A nanobody against an Hpt domain-containing protein from Lachnospiraceae

The target is an Hpt domain-containing protein from Lachnospiraceae, and the binder is a nanobody; both chains are numbered sequentially as shown, not by an antibody scheme.

Target sequence: MTLQELYEKLGGNYEGILERFGKEERIQRFVLLFLKDDSYDLFLGEFEKQNISEAFRAIHTLKGVCMNLGFEALFAPVNEITEALRREDLQKGEEWKESLVSEYKRHIELIRKYERECHGC

Starting nanobody sequence: QVQLVESGGGLVQAGGSLRLSCAASRSISDFFAMGWYRQAPGKQRELVADITISGSTDYADSVKGRFTIARDNAKNTAYLQMNSLKPEDTAVYYCNANLLGESSSELWGQGTQVTVSS

Modelled complex:
């Protein structure tokens, strides 16, 4: 699987991300680094404890990562939860949690498949 | 306009240490990533280390275990701690950053020379 094919499966904007980072090698490094990103797990842990301040910081960081990596499908639930927690609206955040979990798992699985199929990763 | 200013380069004996600093003219919380590249004479510029806004790091295989990248948002600075330096680490080291946002905004510093003598 190529990096462009990965972005097609993710529903991302490959051409826009290529313009942002210049070289496909840089995009590849940051996409693979996403597998090490702890913002999602931190968000879930803090959200479960109803620690709004720390949950917000975590989801807001994840929003920035998704925006810059062009993960548009994952960005959507991440952004909704970010805005809900900005207003301290835990109920609205909870409404979007299942969508977030589904899209995050899908992204991680596809990126891991890409990593296994990638020469020189 | 955003500027990156490197410091901490110099001449050091093999086995020694240096710490490079990259000071930004604005909050580095506005940066998706910061990193260090190096270019030896006659070679292409190569990645040394990257760190993202979430703290995830990546290193070139040749520096793993010897170099550590960190960012300090309070000081608007990224650091590269270089330990167990070798002659092959001799290069100009460039700070690099990517702004958060919709536009391409790769930033480069002017570079700092690191020379490792045997």
């Amino acid at each position: 699987m190529t990096l462009q094919e990965l972005y097609e499966k993710l529903g991302g904007n490959y051409e826009g991300i290529l313009e942002r980072f210049g070289k496909e090698e840089r995009i590849q490094r940051f996409v693979l680094l996403f597998l090490k990103d702890d913002s999602y797990d931190l968000f879930l842990g803090e959200f479960e404890k109803q620690n709004i301040s720390e949950a917000f910081r975590a989801i807001h960081t994840l929003k920035g990562v998704c925006m810059n990596l062009g993960f548009e499908a994952l960005f959507a639930p991440v952004n909704e939860i970010t805005e809900a927690l900005r207003r301290e609206d835990l109920q609205k955040g909870e409404e979007w949690k299942e969508s977030l979990v589904s899209e995050y798992k899908r992204h991680i699985e596809l990126i891991r498949k890409y990593e296994r199929e990638c020469h020189g990763c | 306009q955003v500027q990156l200013v490197e410091s901490g380069g110099g001449l050091v004996q093999a086995g020694g240490s240096l710490r490079l600093s990259c000071a930004a003219s604005r909050s580095i919380s506005d940066f998706f990533a910061m990193g260090w590249y190096r270019q030896a004479p006659g070679k292409q510029r190569e990645l040394v280390a990257d760190i993202t806004i979430s703290g995830s790091t990546d290193y070139a295989d040749s520096v793993k275990g010897r170099f550590t990248i960190a960012r300090d948002n309070a000081k608007n600075t990224a650091y590269l701690q270089m330990n167990s330096l070798k002659p092959e680490d001799t290069a100009v080291y460039y700070c690099n950053a990517n702004l958060l946002g919709e536009s391409s905004s790769e930033l480069w510093g002017q570079g700092t020379q690191v020379t490792v003598s045997s």

Every structure and every outcome described here was computed, and none was measured in an assay.

The first round made one replacement, S54R, in CDR2. Honestly, the S54R mutant looked like a step backward in the predictions, and the starting design remained the running best. Ser54 had made a hydrogen bond to the target's Asp37. Arginine carries a positive charge that could in principle suit Asp37 and its acidic neighbor Asp38, but the model gave no placement of the new side chain that could be trusted. The contacts therefore leave the result unexplained.

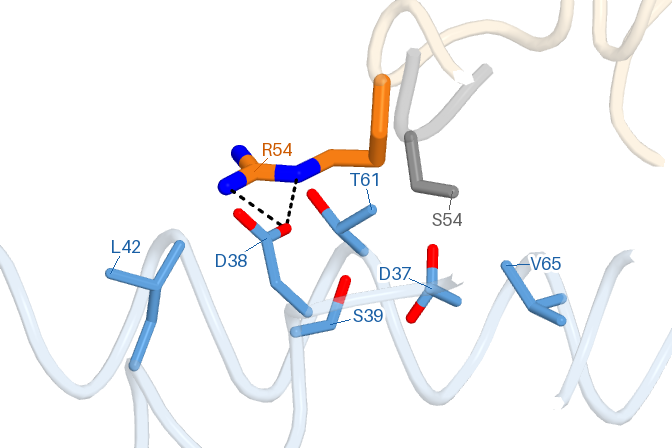
Close-up of S54R, with the old side chain in gray, the new one in orange and target residues including Asp37, Asp38 and Thr61 in blue. These views use one predicted model apiece and draw its polar contacts as dashes; a bond that most other predictions lack is treated as absent in the text.

The second round turned to another CDR2 serine with S56A. Upon S56A, the complex with the target was predicted to form more readily, and the replacement was carried forward. Ser56 had only grazed the target's Leu33, Lys36 and Asp37, whereas Ala56 settled against Lys36. A small nonpolar side chain probably suits the carbon-rich stem of that lysine. Elsewhere, the backbone of the binder's Gly101 gained a hydrogen bond to the target's Asn68.

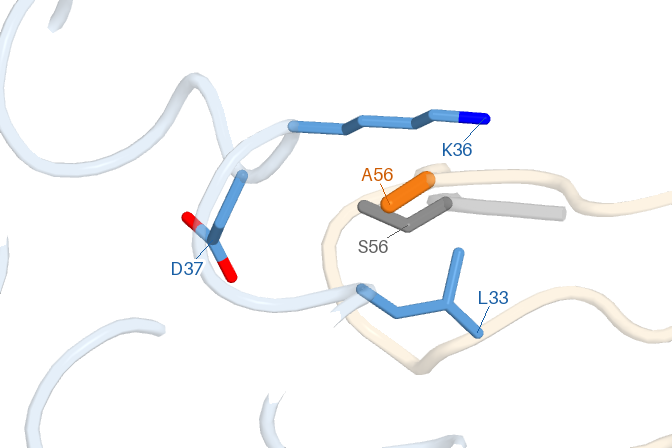
Close-up of S56A, with the target's Leu33, Lys36 and Asp37.

The third round combined S54R in CDR2 with E106D in CDR3, now on the design carrying Ala56. Versus the running best, S54R + E106D was predicted to bind far better, and both replacements were kept. Arg54 now had a clear position, lying against the target's Asp37 and Thr61 and forming a salt bridge with Asp38, a pairing of opposite charges that plausibly helped. Asp106 kept the salt bridge that Glu106 had made with the target's Arg26.

Nearby, the binder's Thr52 gained contact with Leu33, Ile53 with Thr61, and the backbone of Leu99 a hydrogen bond to Asn68. In exchange, Phe32 and Asn98 gave up contact with the target's Phe21, and Leu100 with Asn68. S54R had fared worse by itself in the starting design, so its value may depend on Ala56, on Asp106 or on both; this round can't separate them.

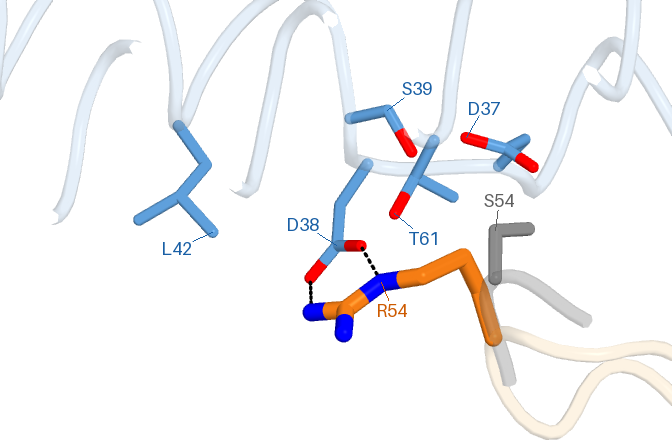
Close-up of S54R in the design carrying Ala56, with the target's Asp37, Asp38, Ser39, Leu42 and Thr61.

The fourth round placed L100Y + E102D in CDR3. With L100Y + E102D in place, the target was predicted to be engaged much worse than by the running best, which stayed unchanged. Leu100 had rested against the target's Gly64 and Val65, while Glu102 had come only lightly near Arg20 and Asn68. Neither new side chain could be placed with confidence. Tyrosine is bulkier and more polar than leucine, which may not suit this nonpolar spot, but the two replacements were made together and the blame can't be divided.

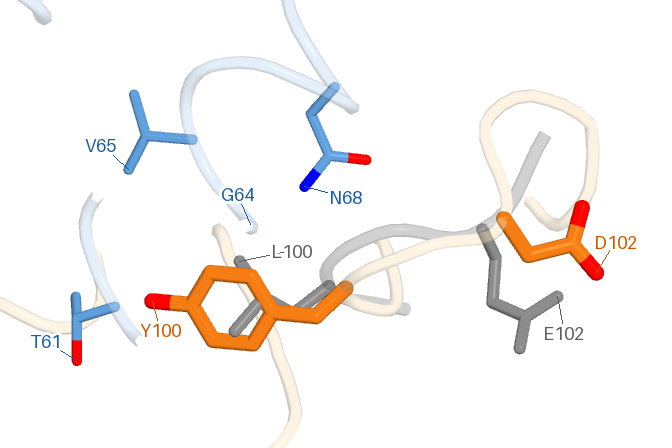
Close-up of L100Y + E102D, with the target's Thr61, Gly64, Val65 and Asn68.

The fifth round changed one CDR3 residue, G101R. Honestly, the G101R mutant looked like a large step backward in the predictions, and it was set aside. Gly101 had no side chain to accommodate and offered its backbone to the target's Asn68 as a hydrogen-bonding partner. Arg101 had no reliable position. The likeliest reason is size: a long, charged side chain was introduced where there had been none.

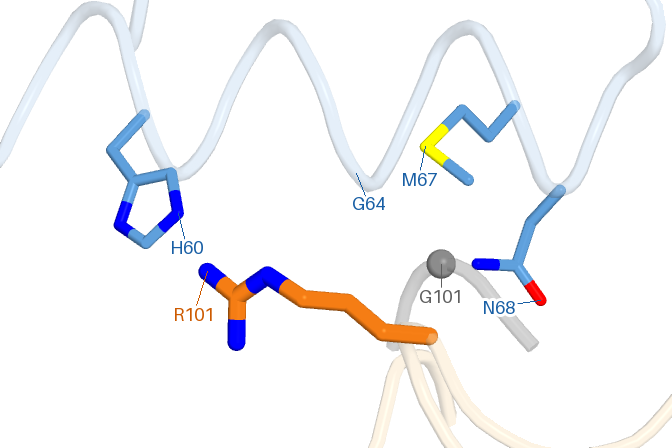
Close-up of G101R, with the target's His60, Gly64, Met67 and Asn68.

The sixth round paired T57N in CDR2 with S103E in CDR3. Upon T57N + S103E, the complex was predicted to form more readily, and both replacements joined the running best. Thr57 had only brushed the target's Leu33 and Lys36; Asn57 made a hydrogen bond to Lys36 through its backbone. At position 103, the serine's backbone hydrogen bond to the target's Arg20 disappeared, and the glutamate made no lasting contact of its own. The binder's Asp58 also moved off Leu33. From this round alone, the gain can't be assigned to either replacement.

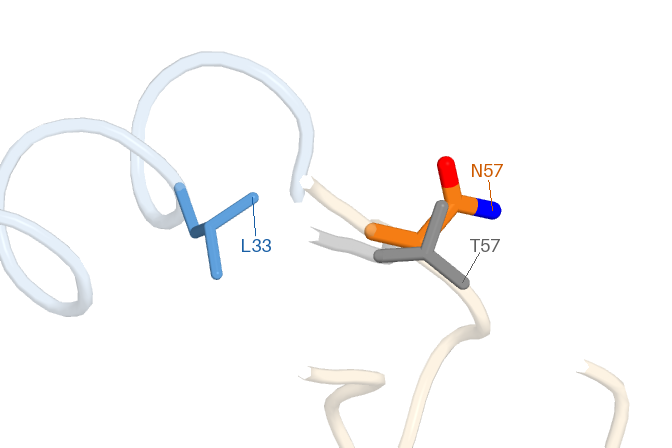
Close-up of T57N, with the target's Leu33.

The seventh round reversed half of that pair with N57T, leaving Glu103 in place. Versus the running best, N57T was predicted to bind worse, so Asn57 stayed. This comparison isolates position 57 and favors asparagine there. The contacts don't show why: Thr57 kept a backbone hydrogen bond to the target's Lys36, and the binder's Asp58 even regained its contact with Leu33.

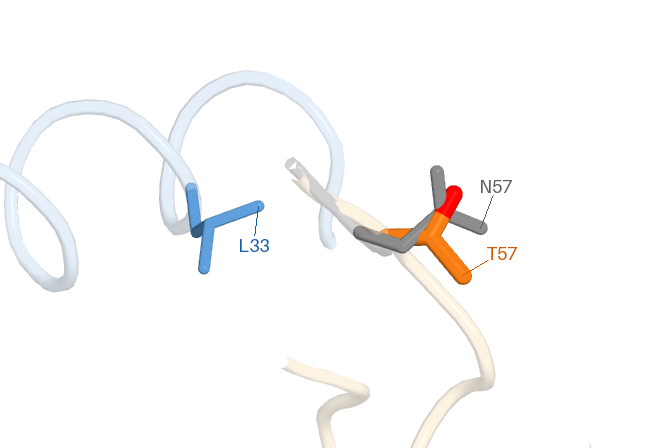
Close-up of N57T, with the target's Leu33.

The eighth round reversed the other half with E103S. With E103S in place, the target was predicted to be engaged about as well as by the running best, which was left as it was, with Glu103. Ser103 recovered the backbone hydrogen bond to the target's Arg20 that glutamate lacked, yet the prediction hardly moved. That bond seems to matter little here, and the sixth round's gain is better credited to Asn57 than to Glu103.

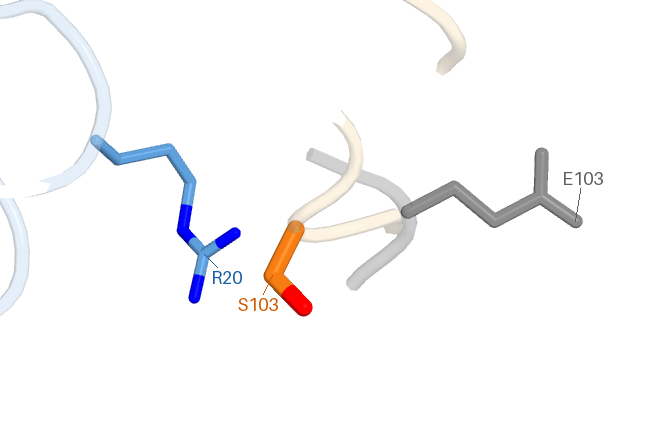
Close-up of E103S, with the target's Arg20.

The ninth round joined F32L in CDR1 to G101S in CDR3. Honestly, the F32L + G101S mutant looked like a large step backward in the predictions, and neither replacement was kept. Phe32 had lain among the target's Phe30, Val65, Asn68 and Leu69, and Gly101 had held its backbone hydrogen bond to Asn68. Neither Leu32 nor Ser101 had a dependable position. Leucine is still nonpolar but lacks the aromatic ring, which may be what this largely greasy patch favors; the paired change at 101 keeps that uncertain.

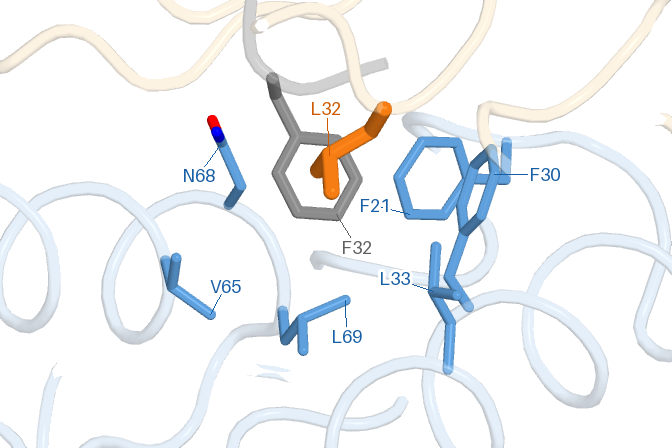
Close-up of F32L, with target residues including Phe30, Val65, Asn68 and Leu69.

The tenth round tested G55N in CDR2 together with E103S in CDR3. Upon G55N + E103S, the complex was predicted to form about as readily, and the running best kept Gly55 and Glu103. Neither Gly55 nor Asn55 made a lasting contact with the target. Ser103, replacing a glutamate that had also lacked one, lay against Arg20. Since E103S had already proved neutral by itself, asparagine at 55 appears to be tolerated too, probably because the position doesn't take part in the interface.

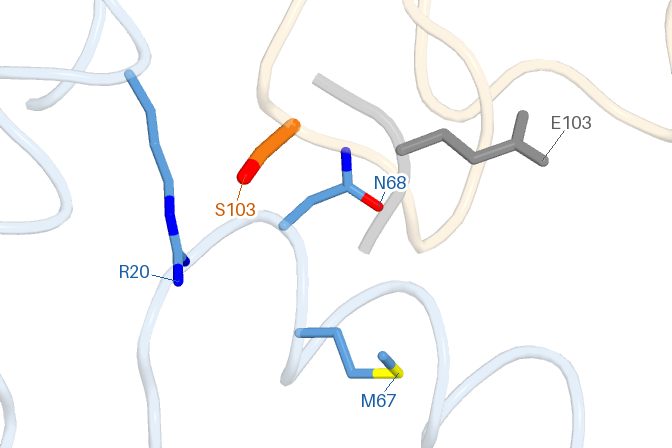
Close-up of E103S, with the old binder laid onto the new pose and the target's Arg20, Met67 and Asn68.

The eleventh round made a single CDR3 replacement, L99F. Versus the running best, L99F was predicted to bind far worse, and Leu99 was retained. The one contact listed for this residue, a backbone hydrogen bond to the target's Asn68, was present both before and after. The contacts therefore can't account for so large a drop. Phenylalanine is bulkier than leucine, and the loop may have poor room for it, but that is only an inference.

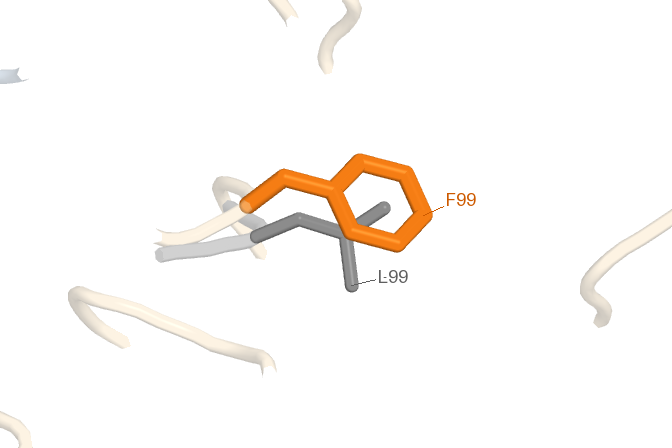
Close-up of L99F, where no target residue lies close enough to be drawn.

The twelfth round combined F32W in CDR1 with I53A in CDR2. With F32W + I53A in place, the target was predicted to be engaged far worse than by the running best, which again stood. Trp32 was not short of contacts: it lay against the target's Phe30, Leu33, Phe34, Val65 and Leu69 and made a hydrogen bond to Asp37, though Phe32's contact with Asn68 was gone.

Ala53, however, lost Ile53's contact with Thr61, and the binder's Arg54 no longer rested against Asp37 or Thr61. Alanine's smaller side chain may simply offer too little surface. The round can't tell whether tryptophan, alanine or both did the harm, but it shows that more contacts at one position don't guarantee a better prediction.

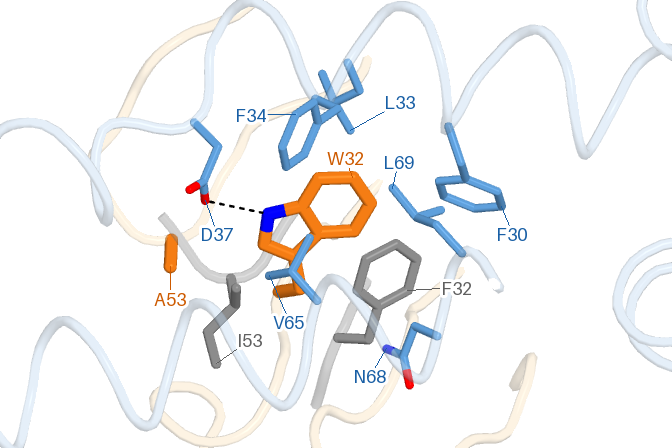
Close-up of F32W + I53A, with target residues including Phe30, Leu33, Asp37, Val65 and Leu69.

The thirteenth round returned to CDR3 with L100F alone. Honestly, the L100F mutant looked like a large step backward in the predictions, and Leu100 remained. Leu100 had sat against the target's Gly64 and Val65; Phe100 kept Gly64 but exchanged Val65 for Asn68. The binder's Asn98 also gained contact with Phe30. Phenylalanine is nonpolar as well, so greasiness alone isn't enough here, and leucine's smaller size may be the better match.

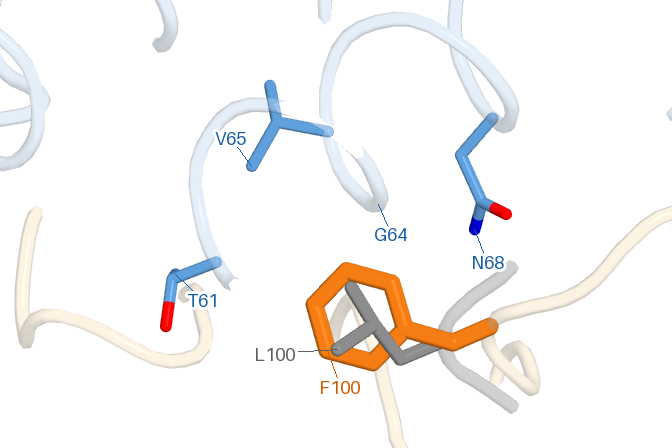
Close-up of L100F, with the target's Thr61, Gly64, Val65 and Asn68.

The fourteenth round made L99F + D106I, both in CDR3. Upon L99F + D106I, the complex was predicted to form far less readily, and neither replacement was adopted. Leu99 had supplied the backbone hydrogen bond to the target's Asn68, and Asp106 the salt bridge to Arg26. Neither new side chain had a trustworthy position. Isoleucine has no charge to pair with Arg26, a likely handicap, but L99F had already been predicted to do great harm by itself, so the cost of D106I remains unknown.

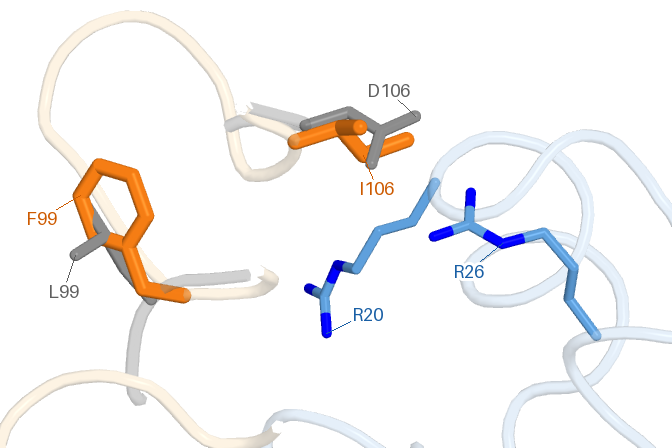
Close-up of L99F + D106I, with the variant laid onto the earlier design's pose and the target's Arg20 and Arg26.

The fifteenth round changed neighboring CDR3 residues with L99F + L100D. Versus the running best, L99F + L100D was predicted to bind far worse, and both leucines stayed. Before the change, Leu99 used its backbone to reach the target's Asn68 while Leu100 covered Gly64 and Val65. Afterward, neither position could be modelled with confidence. A charged aspartate is a poor substitute for leucine beside Val65, although L99F could account for much of the loss.

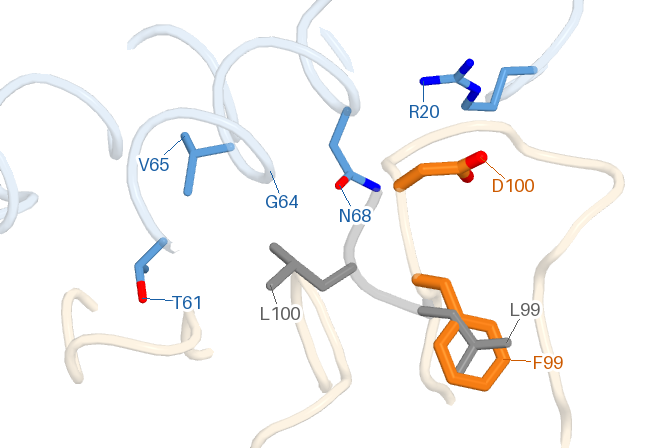
Close-up of L99F + L100D, with the variant laid onto the earlier design's pose and target residues including Gly64, Val65 and Asn68.

The sixteenth round paired A33T in CDR1 with E102D in CDR3. With A33T + E102D in place, the target was predicted to be engaged far worse than by the running best, which was unchanged. Thr33 still touched the target's Phe30, as Ala33 had. Glu102 had rested against Met67; Asp102 lost that contact and gained a backbone hydrogen bond to Asn68. Aspartate's shorter side chain may explain the lost reach, but not clearly the size of the drop, and the two effects weren't separated.

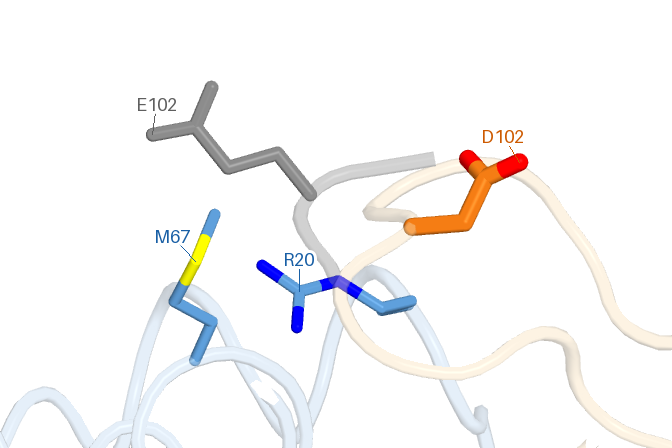
Close-up of E102D, with the target's Arg20 and Met67.

The seventeenth round introduced N98K + L100S in CDR3. Honestly, the N98K + L100S mutant looked like a large step backward in the predictions, and it was not carried on. Asn98 had made a hydrogen bond to the target's Arg26. Lys98 instead reached the backbone of Arg20 and lay against Phe21, but it brought a positive charge close to Arg26, where repulsion is a likely cost.

Ser100 barely met Asn68 and lost Leu100's contacts with Gly64 and Val65. The binder's Tyr37 also lost its hydrogen bond to Arg26, and the backbone of Leu99 its bond to Asn68. Either replacement, or both, could be responsible.

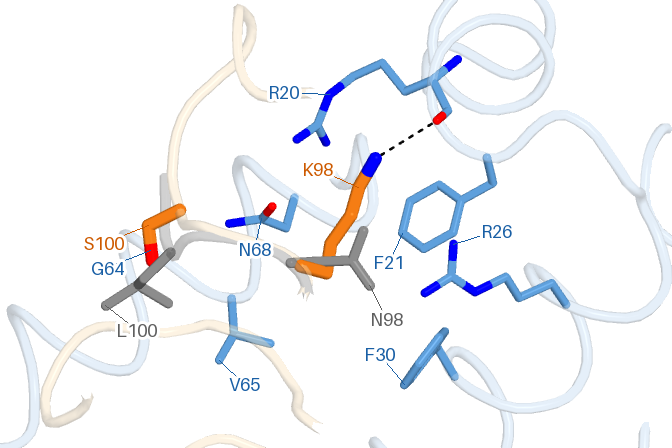
Close-up of N98K + L100S, with target residues including Arg20, Phe21, Arg26, Val65 and Asn68.

The eighteenth round combined F32I in CDR1 with G101K in CDR3. Upon F32I + G101K, the complex was predicted to form far less readily, and the running best held. Phe32's contacts with the target's Phe30, Val65, Asn68 and Leu69, and Gly101's backbone hydrogen bond to Asn68, had no dependable counterpart in the new model. Isoleucine lacks an aromatic ring and lysine adds a long charged chain, so either could plausibly hurt; the pair doesn't say which did.

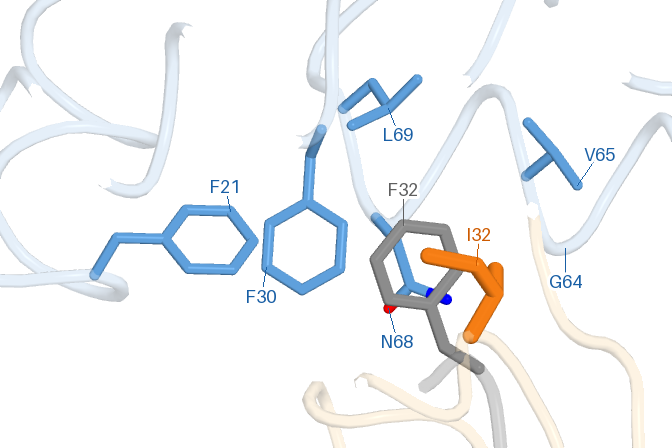
Close-up of F32I, with target residues including Phe30, Val65, Asn68 and Leu69.

The best design overall carries S54R, S56A, T57N, S103E and E106D, and it is predicted to bind far better than the starting nanobody.

Final nanobody sequence: QVQLVESGGGLVQAGGSLRLSCAASRSISDFFAMGWYRQAPGKQRELVADITIRGANDYADSVKGRFTIARDNAKNTAYLQMNSLKPEDTAVYYCNANLLGEESSDLWGQGTQVTVSS

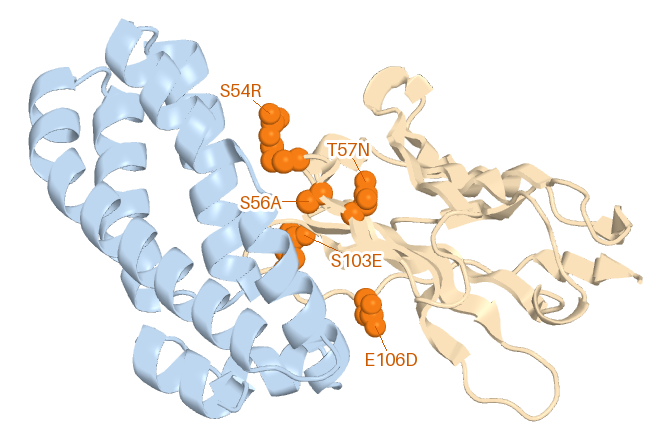
The whole final complex, with the target in pale blue, the binder in pale orange and the side chains that differ from the start shown as orange spheres.

What the predictions favor is a binder that matches three features of this target. The first is a largely nonpolar surface around Phe30, Leu33, Val65 and Leu69. Position 32 appears to want phenylalanine, though leucine, isoleucine and tryptophan were each tried only alongside another change. Position 100 wants leucine: phenylalanine failed by itself, and tyrosine, aspartate and serine failed in pairs. Leucine is also favored at 99, for reasons the contacts don't reveal.

The second feature is positive charge, at Arg26 and Arg29. Acidic side chains answer it at positions 50 and 106, where either aspartate or glutamate can pair with Arg26 from 106, and Asn96 and Asn98 add hydrogen bonds to Arg26. A lysine at 98 is best avoided, with the caution that it was tested only together with L100S.

The third is the acidic pair Asp37 and Asp38, which arginine at 54 can engage, at least when Ala56 and Asp106 are present. Beside it, the predictions favor a small alanine at 56 and asparagine over threonine at 57.

Position 101 should stay glycine: arginine there was harmful alone, and serine and lysine fared no better in pairs. Positions 55 and 103 look forgiving, so they are reasonable places for changes made for other purposes.